Designing a minibinder against endoribonuclease YbeY

The target was endoribonuclease YbeY from Desulfovibrionaceae.

Target sequence: MGVNLSIECSSDANFPLAKRELLHMADMLLEVLGLEGFDFDLKIVNDAAIAEVNEEFLGCVGPTNVLSFPFSETPDLEKNSFLGEIVLSVDTLARETRLYGQQPEEHTVRLLAHALLHLAGYDHGPEMYSLTDSAVESVSPEVRQRTSGWQ

Starting binder sequence: RTISEAEFARRVERRFPSRRVRRRFLPALSDDAPTVTLTAYDGDEQVELTVTRRGGEVEIDPRTVRRPR

Modelled complex:
Amino acid sequence: MGVNLSIECSSDANFPLAKRELLHMADMLLEVLGLEGFDFDLKIVNDAAIAEVNEEFLGCVGPTNVLSFPFSETPDLEKNSFLGEIVLSVDTLARETRLYGQQPEEHTVRLLAHALLHLAGYDHGPEMYSLTDSAVESVSPEVRQRTSGWQ
Amino acid sequence: RTISEAEFARRVERRFPSRRVRRRFLPALSDDAPTVTLTAYDGDEQVELTVTRRGGEVEIDPRTVRRPR
Repeated sequence: MGVNLSIECSSDANFPLAKRELLHMADMLLEVLGLEGFDFDLKIVNDAAIAEVNEEFLGCVGPTNVLSFPFSETPDLEKNSFLGEIVLSVDTLARETRLYGQQPEEHTVRLLAHALLHLAGYDHGPEMYSLTDSAVESVSPEVRQRTSGWQ
Repeated sequence: RTISEAEFARRVERRFPSRRVRRRFLPALSDDAPTVTLTAYDGDEQVELTVTRRGGEVEIDPRTVRRPR
């Protein structure tokens, strides 16, 4: 229940979170965002792989931090528990963490929370931003506690 | 962008290993729903993908969607 995680890059030196922490983060995010009972696929890749998805399907050039593919526009747990798929680049994540001086777990939580809200059908706006901020505040300390000394 | 049905199926299988995500694309490969519009996000940027099947070929047409603030 929750997340189907696929890690398709193994450059562990730059990977911000271990598999166990990612699974825990995903479960906490579903809970705090009011999405309990739903599930989603999370694919962790490098810049080369995410750039290929961008070009092949979205017509965009180059890597990005996260791509989201909602399963439906209006998720309804009574019809289907699957929210869709999130593809995240560890390379872009690492660069953004260094560039902005953020804690790696906080940046990861923010990106995943934002992506999950897109999968859930939220539009950009104050509610989405407020939910994202609240999720970061609730989840990042729990993840940081588990990854103390990591990276 | 226009590709064969076989090439489209290969791209979907390669990029979306989950059977559930692939099922979002499969209606475009059947006679029941020759045109399917899918939503994707590049970070905050919404992209609508229109996938159309025509005579053994598949057209993928991505379009960026601007949202009012």

All structures and binding outcomes described here were computed, and none was measured.

1. The first variant changed binder arginine 20 to glutamine and valine 21 to threonine, and its predicted binding outlook was neutral. Gln20 kept the packing on target Phe82 but lacked arginine's salt bridges to target Asp39 and Asp41. Thr21 only grazed target Phe82 and Glu85, where valine had packed, while binder Arg24 gained a hydrogen bond to the backbone of target Pro70. The lost salt bridges therefore seemed dispensable. The starting design remained the incumbent.

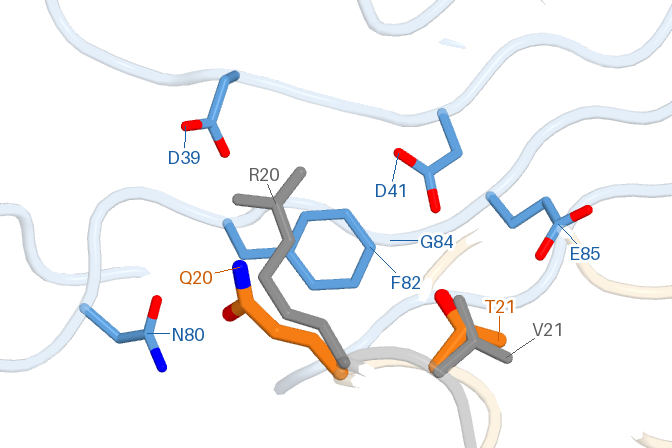
Arginine 20 to glutamine and valine 21 to threonine near target Asp39, Asp41, Phe82 and Glu85, with old side chains gray, new ones orange and target residues blue. Here and below, any dashes link polar atoms that lie close in one sampled model; the discussion ignores those that don't recur across predictions.

2. Valine 12 to isoleucine, phenylalanine 16 to leucine and tyrosine 41 to glycine together meant a predicted loss in complex formation. In the incumbent, binder Val12 and Phe16 lay against target Phe57, and Phe16 also met target Phe69. Binder Tyr41, in the first strand, paired its backbone with target Ser68 and packed on target Pro70 and His118. The variant had no reliable placement on the target and was dropped. Removing two aromatic rings was a plausible cause, but the three effects could not be separated.

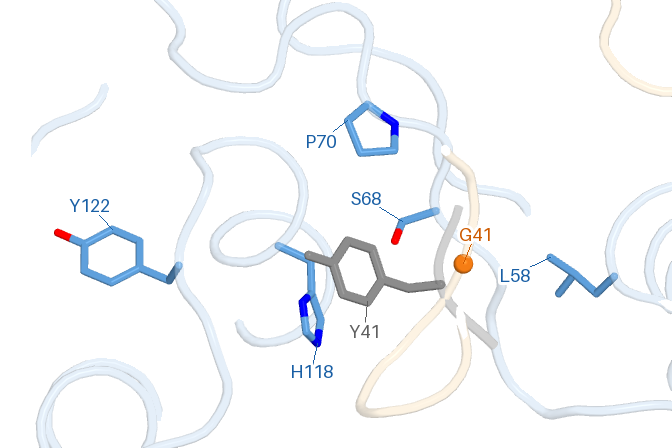
Tyrosine 41 to glycine, with target Ser68, Pro70 and His118.

3. With arginine 24 to valine, the interface was expected to become weaker. From the binder's second helix, Arg24 had packed on target Phe71 and hydrogen-bonded to its backbone. Valine is short and has no side-chain donor, which probably explained the result, although the variant gave no dependable pose to inspect. The incumbent stood.

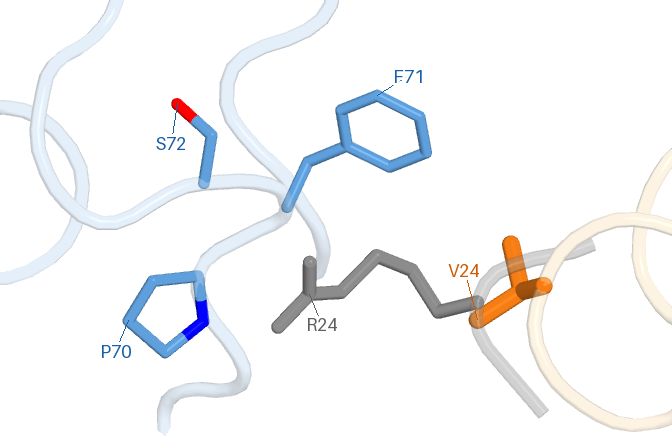
Arginine 24 to valine beside target Pro70, Phe71 and Ser72, with the variant laid onto the earlier design's pose.

4. Proline 17 to alanine, arginine 20 to valine and valine 47 to isoleucine placed the variant above the incumbent in predicted binding. Binder Pro17, in a loop, had hardly reached the target. Ala17 packed on target Phe69 and made a backbone hydrogen bond to target Glu85, perhaps using the amide hydrogen that proline lacks. Val20 exchanged salt bridges for packing on target Phe69, Phe71, Phe82 and Gly84, while binder Arg19 took over target Asp39 and Asp41. Ile47, like valine before it, met target Leu58. No single substitution could be credited, and all three were carried forward.

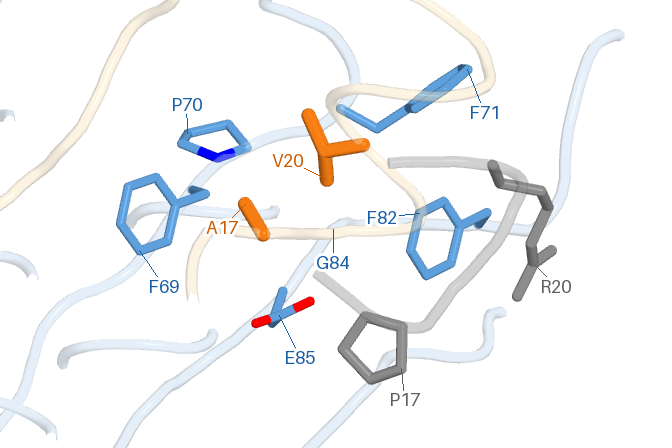
Arginine 20 to valine and proline 17 to alanine near target Phe69, Phe71, Phe82 and Glu85, with the old binder laid onto the new pose.

5. For valine 20 to threonine with alanine 40 to isoleucine, the computed verdict was neutral. Of valine's packing partners, the more polar Thr20 kept only target Phe71. Ile40, in the binder's first strand, met target Leu58 and Phe69 just as alanine had. Either both positions were tolerant or small effects cancelled, and the incumbent was retained.

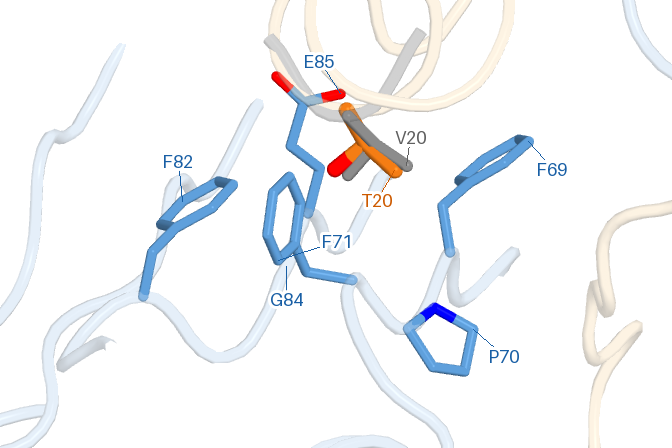
Valine 20 to threonine, with target Phe69, Phe71, Phe82 and Gly84.

6. With arginine 15 to leucine, tyrosine 41 to isoleucine and proline 62 to alanine, predicted binding was impaired. Binder Arg15, in the first helix, had formed a salt bridge with target Glu52. Binder Tyr41 had rested on target Pro70 and His118, and binder Pro62, in the third strand, on target Phe57 and Leu58. The variant could not be positioned with confidence, so any of these separate sites might have been responsible. It was discarded.

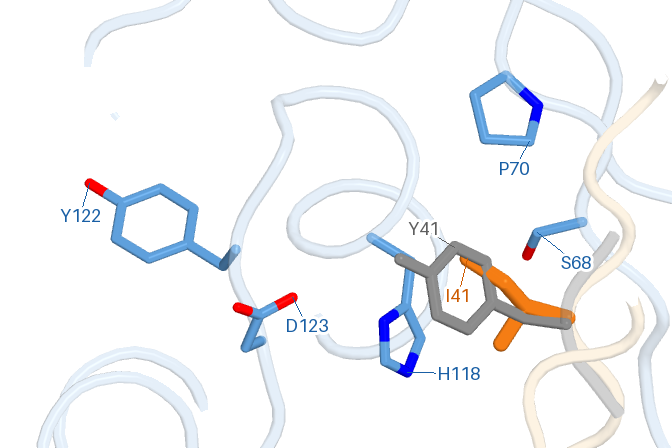
Tyrosine 41 to isoleucine, with target Ser68, Pro70 and His118.

7. Aspartate 42 to asparagine and leucine 49 to isoleucine gave a positive predicted outlook. Binder Asn42 kept aspartate's hydrogen bond to target Thr64 and its packing on target Thr64 and Leu67. A neutral amide may have been easier to bury there than a charge. Ile49, in the binder's second strand, reached target Leu58 as well as Phe57, and binder Asp44 gained a hydrogen bond to target His124. Either substitution could have supplied the gain, and both entered the incumbent.

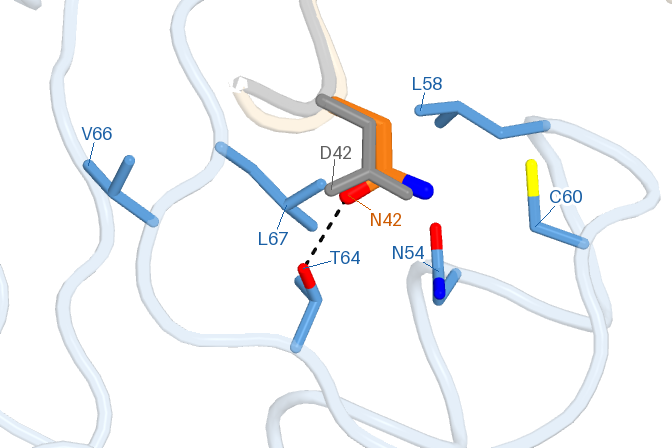
Aspartate 42 to asparagine, with target Asn54, Thr64, Val66 and Leu67.

8. Valine 20 to lysine made no appreciable difference to modelled complex formation. Binder Val20 had packed on target Phe82 and Gly84, whereas Lys20 lay against target Phe71 and Phe82, presumably through its long hydrocarbon stem. Nearby, binder Arg19 lost its salt bridges and binder Ser18 gained a hydrogen bond to target Asp41. Position 20 thus appeared to accept quite different chemistries. Valine stayed.

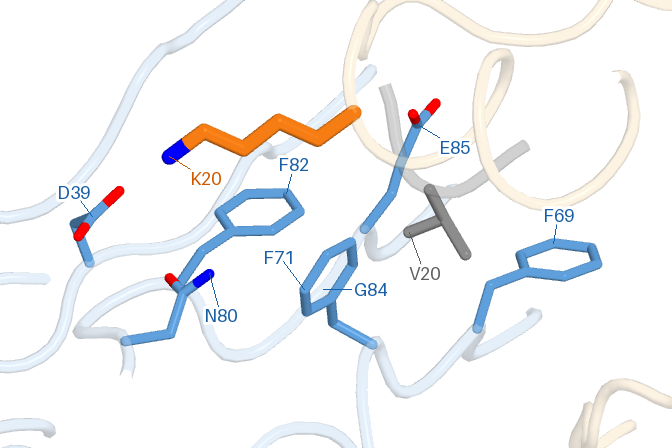
Valine 20 to lysine, with target Asp39, Phe71, Phe82 and Gly84.

9. With asparagine 42 to alanine, the interface was predicted to weaken. Alanine could not hydrogen-bond to target Thr64 and only brushed the surface around target Thr64 and Leu67 that asparagine had covered. Binder Ile49 also lost its packing on target Phe57. Since aspartate and asparagine had both made the bond, the site seemed to need a polar group with enough reach. Asn42 was kept.

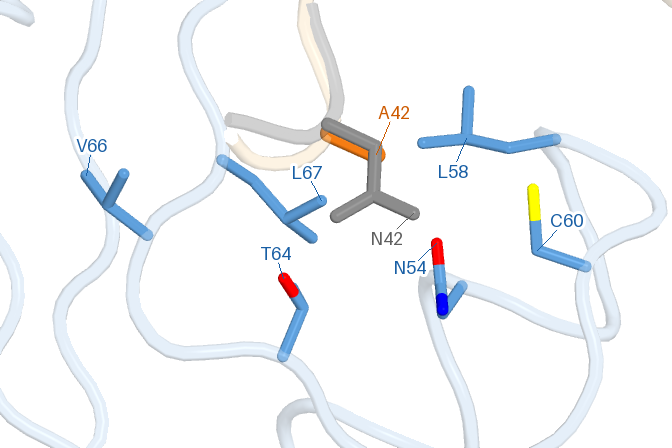
Asparagine 42 to alanine, with target Asn54, Thr64, Val66 and Leu67.

10. Isoleucine 49 to tyrosine put predicted binding far below that of the incumbent. Binder Ile49 had packed on both target Phe57 and Leu58, but Tyr49 met only Leu58. Leucine and isoleucine had each reached Phe57, so the large, rigid ring probably fitted poorly in a space suited to an aliphatic side chain. The substitution was rejected.

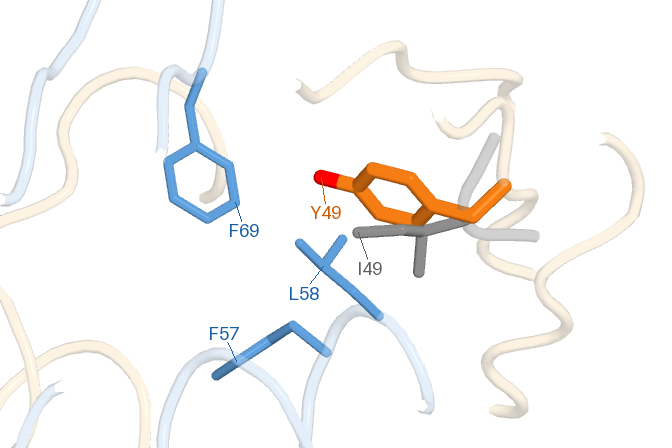
Isoleucine 49 to tyrosine, with target Phe57, Leu58 and Phe69.

11. For proline 27 to alanine, the computed verdict was favorable. Neither residue, in the binder's second helix, made lasting contact with the target. Elsewhere, binder Arg14 and Arg15 gained backbone hydrogen bonds to target Lys43, and Arg15 packed on target Phe57, while binder Phe8 left Phe57 and binder Arg19 lost its salt bridges. The effect was evidently indirect, perhaps because alanine suits a helix better than proline does. This variant became the incumbent.

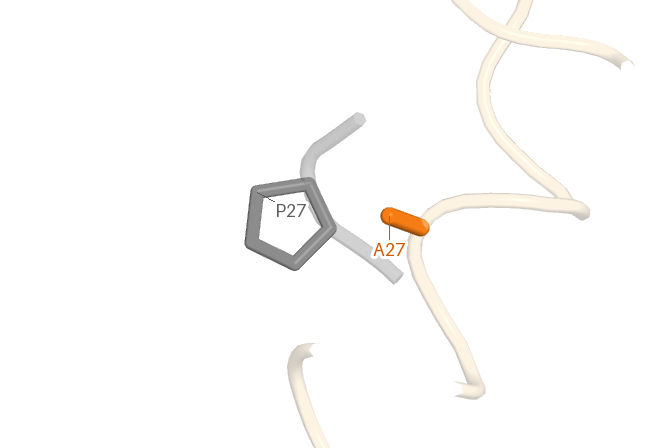
Proline 27 to alanine, with no target residue close enough to be drawn.

12. With phenylalanine 25 to glycine and proline 62 to methionine, modelled binding was severely impaired. Binder Phe25 had packed on target Phe57 and Phe69, and glycine held neither. Met62 touched target Phe57, Leu58 and Gly59, a wider patch than proline had, but the backbone bonds from binder Arg14 and Arg15 to target Lys43 vanished. Losing the ring and putting flexible glycine in a helix was a likely cause, though methionine could not be cleared. Neither was adopted.

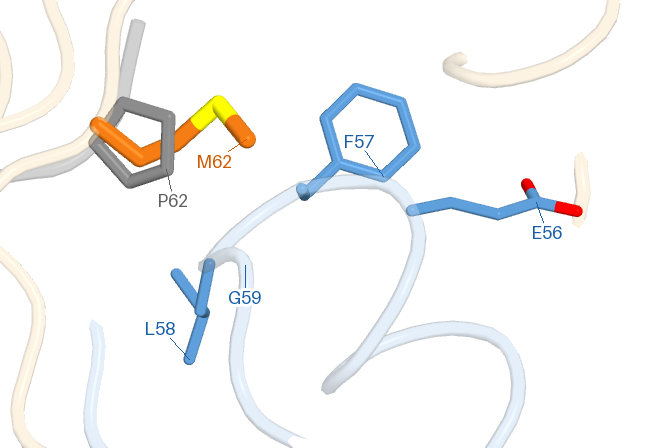
Proline 62 to methionine, with target Phe57, Leu58 and Gly59.

13. Arginine 14 to lysine, alanine 40 to valine and isoleucine 47 to valine had a neutral predicted outlook. Binder Lys14 kept the hydrogen bond to target Lys43, which ran through the backbone and so did not require arginine. Val40 still packed on target Leu58 and Phe69, and Val47 on Leu58. These conservative substitutions preserved their own contacts, and the incumbent was unchanged.

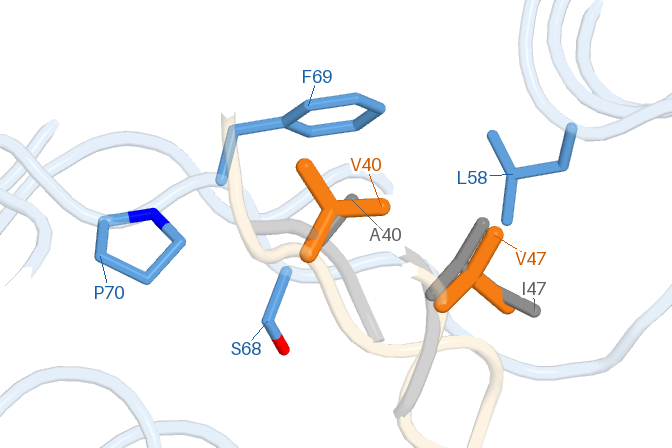
Alanine 40 to valine and isoleucine 47 to valine, with target Leu58 and Phe69.

14. Tyrosine 41 to glutamine brought a predicted loss in complex formation. Binder Gln41 kept the backbone pairing with target Ser68 and the packing on target His118, but no longer packed on target Ser68 or Pro70. Nearby, binder Gly43 lost its backbone hydrogen bonds to target Val66 and His118. This lone substitution suggested that the flat ring helped seat the strand and the loop after it. Tyrosine was retained.

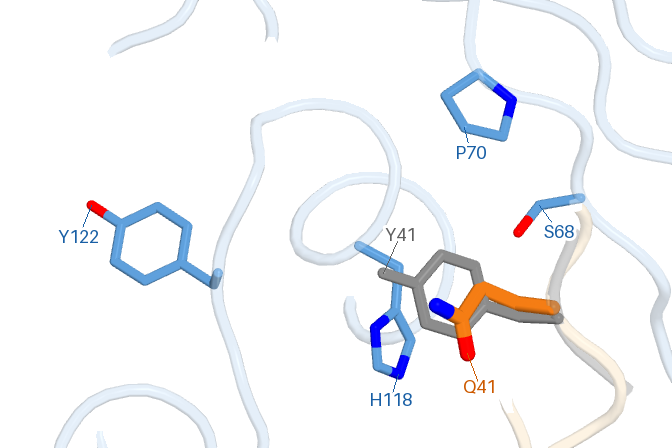
Tyrosine 41 to glutamine, with target Ser68, Pro70 and His118.

15. With valine 21 to isoleucine, the interface was expected to become stronger. In the incumbent, binder Val21 only skimmed target Phe69, Phe82 and Glu85. Isoleucine, longer by one carbon, packed on Phe82 and probably filled a small gap there. Although binder Phe25 lost its contact with target Phe69, the variant became the incumbent.

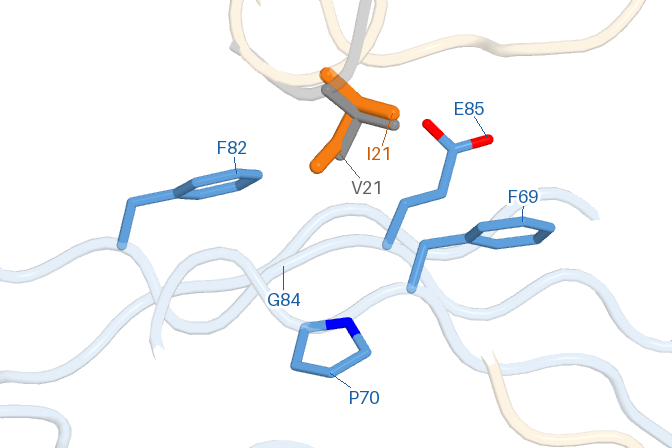
Valine 21 to isoleucine, with target Phe69, Phe82 and Glu85.

16. Isoleucine 21 to tyrosine, arginine 24 to serine and proline 62 to tyrosine ranked far below the incumbent in predicted binding. Binder Tyr21 packed on target Phe69 instead of Phe82. Ser24 lost arginine's hydrogen bonds to the backbone of target Pro70 and Phe71. Tyr62 added packing on target Phe57 and a hydrogen bond to the backbone of target Glu56, yet binder Val12 left Phe57. The result agreed with the earlier cost of shortening Arg24, although either tyrosine might have contributed. All three were dropped.

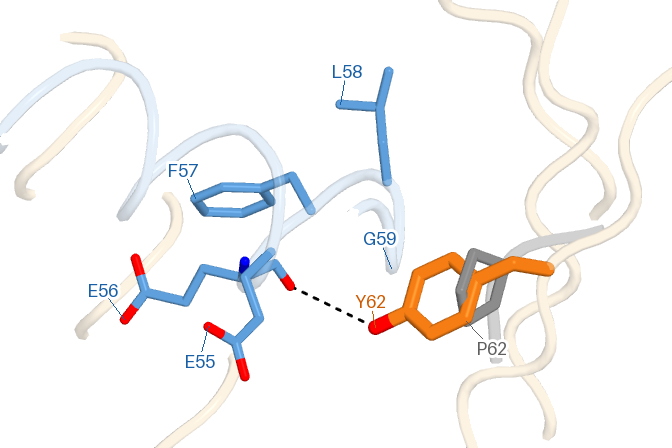
Proline 62 to tyrosine, with target Glu56, Phe57, Leu58 and Gly59.

17. For alanine 40 to tryptophan with tyrosine 41 to isoleucine, the computed verdict was strongly unfavorable. No trustworthy pose emerged. Binder Ala40 had sat against target Leu58 and Phe69, where valine and isoleucine were tolerated but tryptophan may have been too bulky. Ile41 also removed the ring that lay on target Pro70 and His118. The two effects were not separable, and the incumbent stood.

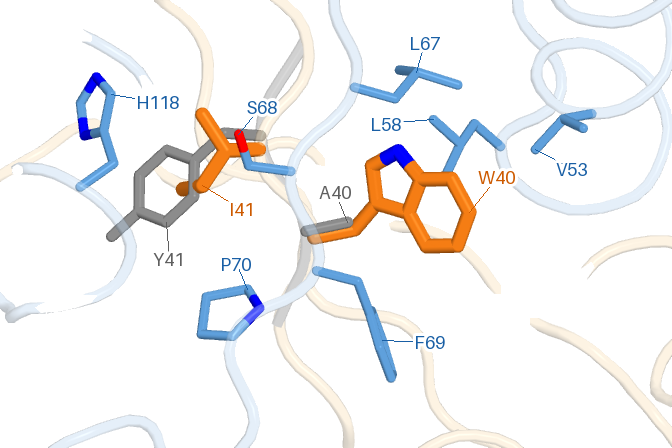
Tyrosine 41 to isoleucine and alanine 40 to tryptophan, with target Leu58, Phe69, Pro70 and His118.

18. With tyrosine 41 to histidine, predicted binding was preserved. Binder His41 kept the backbone pairing with target Ser68 and the packing on target Pro70 and His118, and added a hydrogen bond to His118. Binder Asn42 gained a hydrogen bond to target Asn54, while binder Gly43 lost its pairing with target Val66. Histidine matched tyrosine where glutamine had not, which pointed to the aromatic ring as the useful feature. Tyr41 stayed.

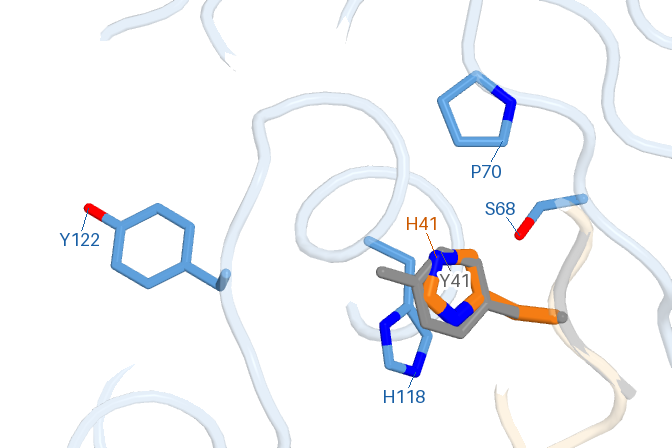
Tyrosine 41 to histidine, with target Ser68, Pro70 and His118.

The best design overall was variant 15, which carried Ala17, Val20, Ile21, Ala27, Asn42, Ile47 and Ile49. Its predicted binding was far better than that of the starting design, and its interface was modelled with confidence.

Final binder sequence: RTISEAEFARRVERRFASRVIRRRFLAALSDDAPTVTLTAYNGDEQIEITVTRRGGEVEIDPRTVRRPR

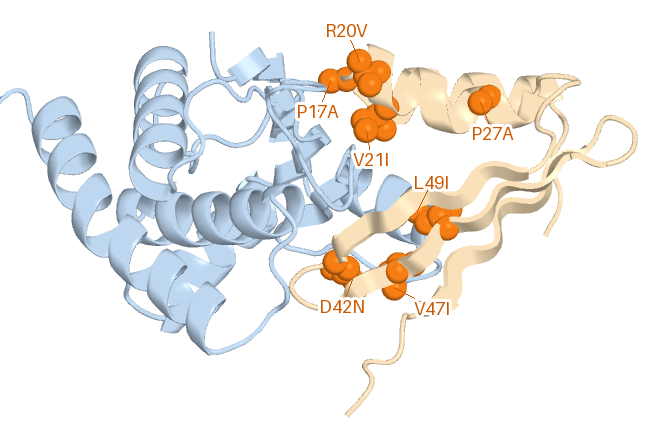
The whole final complex, with the target pale blue, the binder pale orange and the side chains that differ from the start as orange spheres.

The predictions favored a binder whose first strand and following loop paired with target Ser68 and Val66. Along that stretch they favored an aromatic ring at binder position 41, tyrosine or histidine, against target Pro70 and His118, and a polar side chain such as asparagine at 42 to reach target Thr64. Binder Asp44 met target His114 and His124 but was never varied.

They also favored hydrophobic cover for target Phe57, Leu58 and Phe69, supplied by binder Val12, Phe16, Phe25 and Pro62 and by small or medium aliphatic residues at 40, 47 and 49. In the binder's second helix, they preferred isoleucine at 21 against target Phe82, arginine at 24 to reach the backbone of target Pro70 and Phe71, and alanine over proline at 27. Binder position 20 was permissive, and salt bridges to target Asp39 and Asp41 appeared optional.

The clearest things to avoid in the binder, according to the predictions, were tyrosine at 49, valine at 24, alanine at 42 and loss of the ring at 41. Glycine at 25, tryptophan at 40, tyrosine at 21 and replacements for Pro62 were also suspect, but they appeared only alongside other substitutions.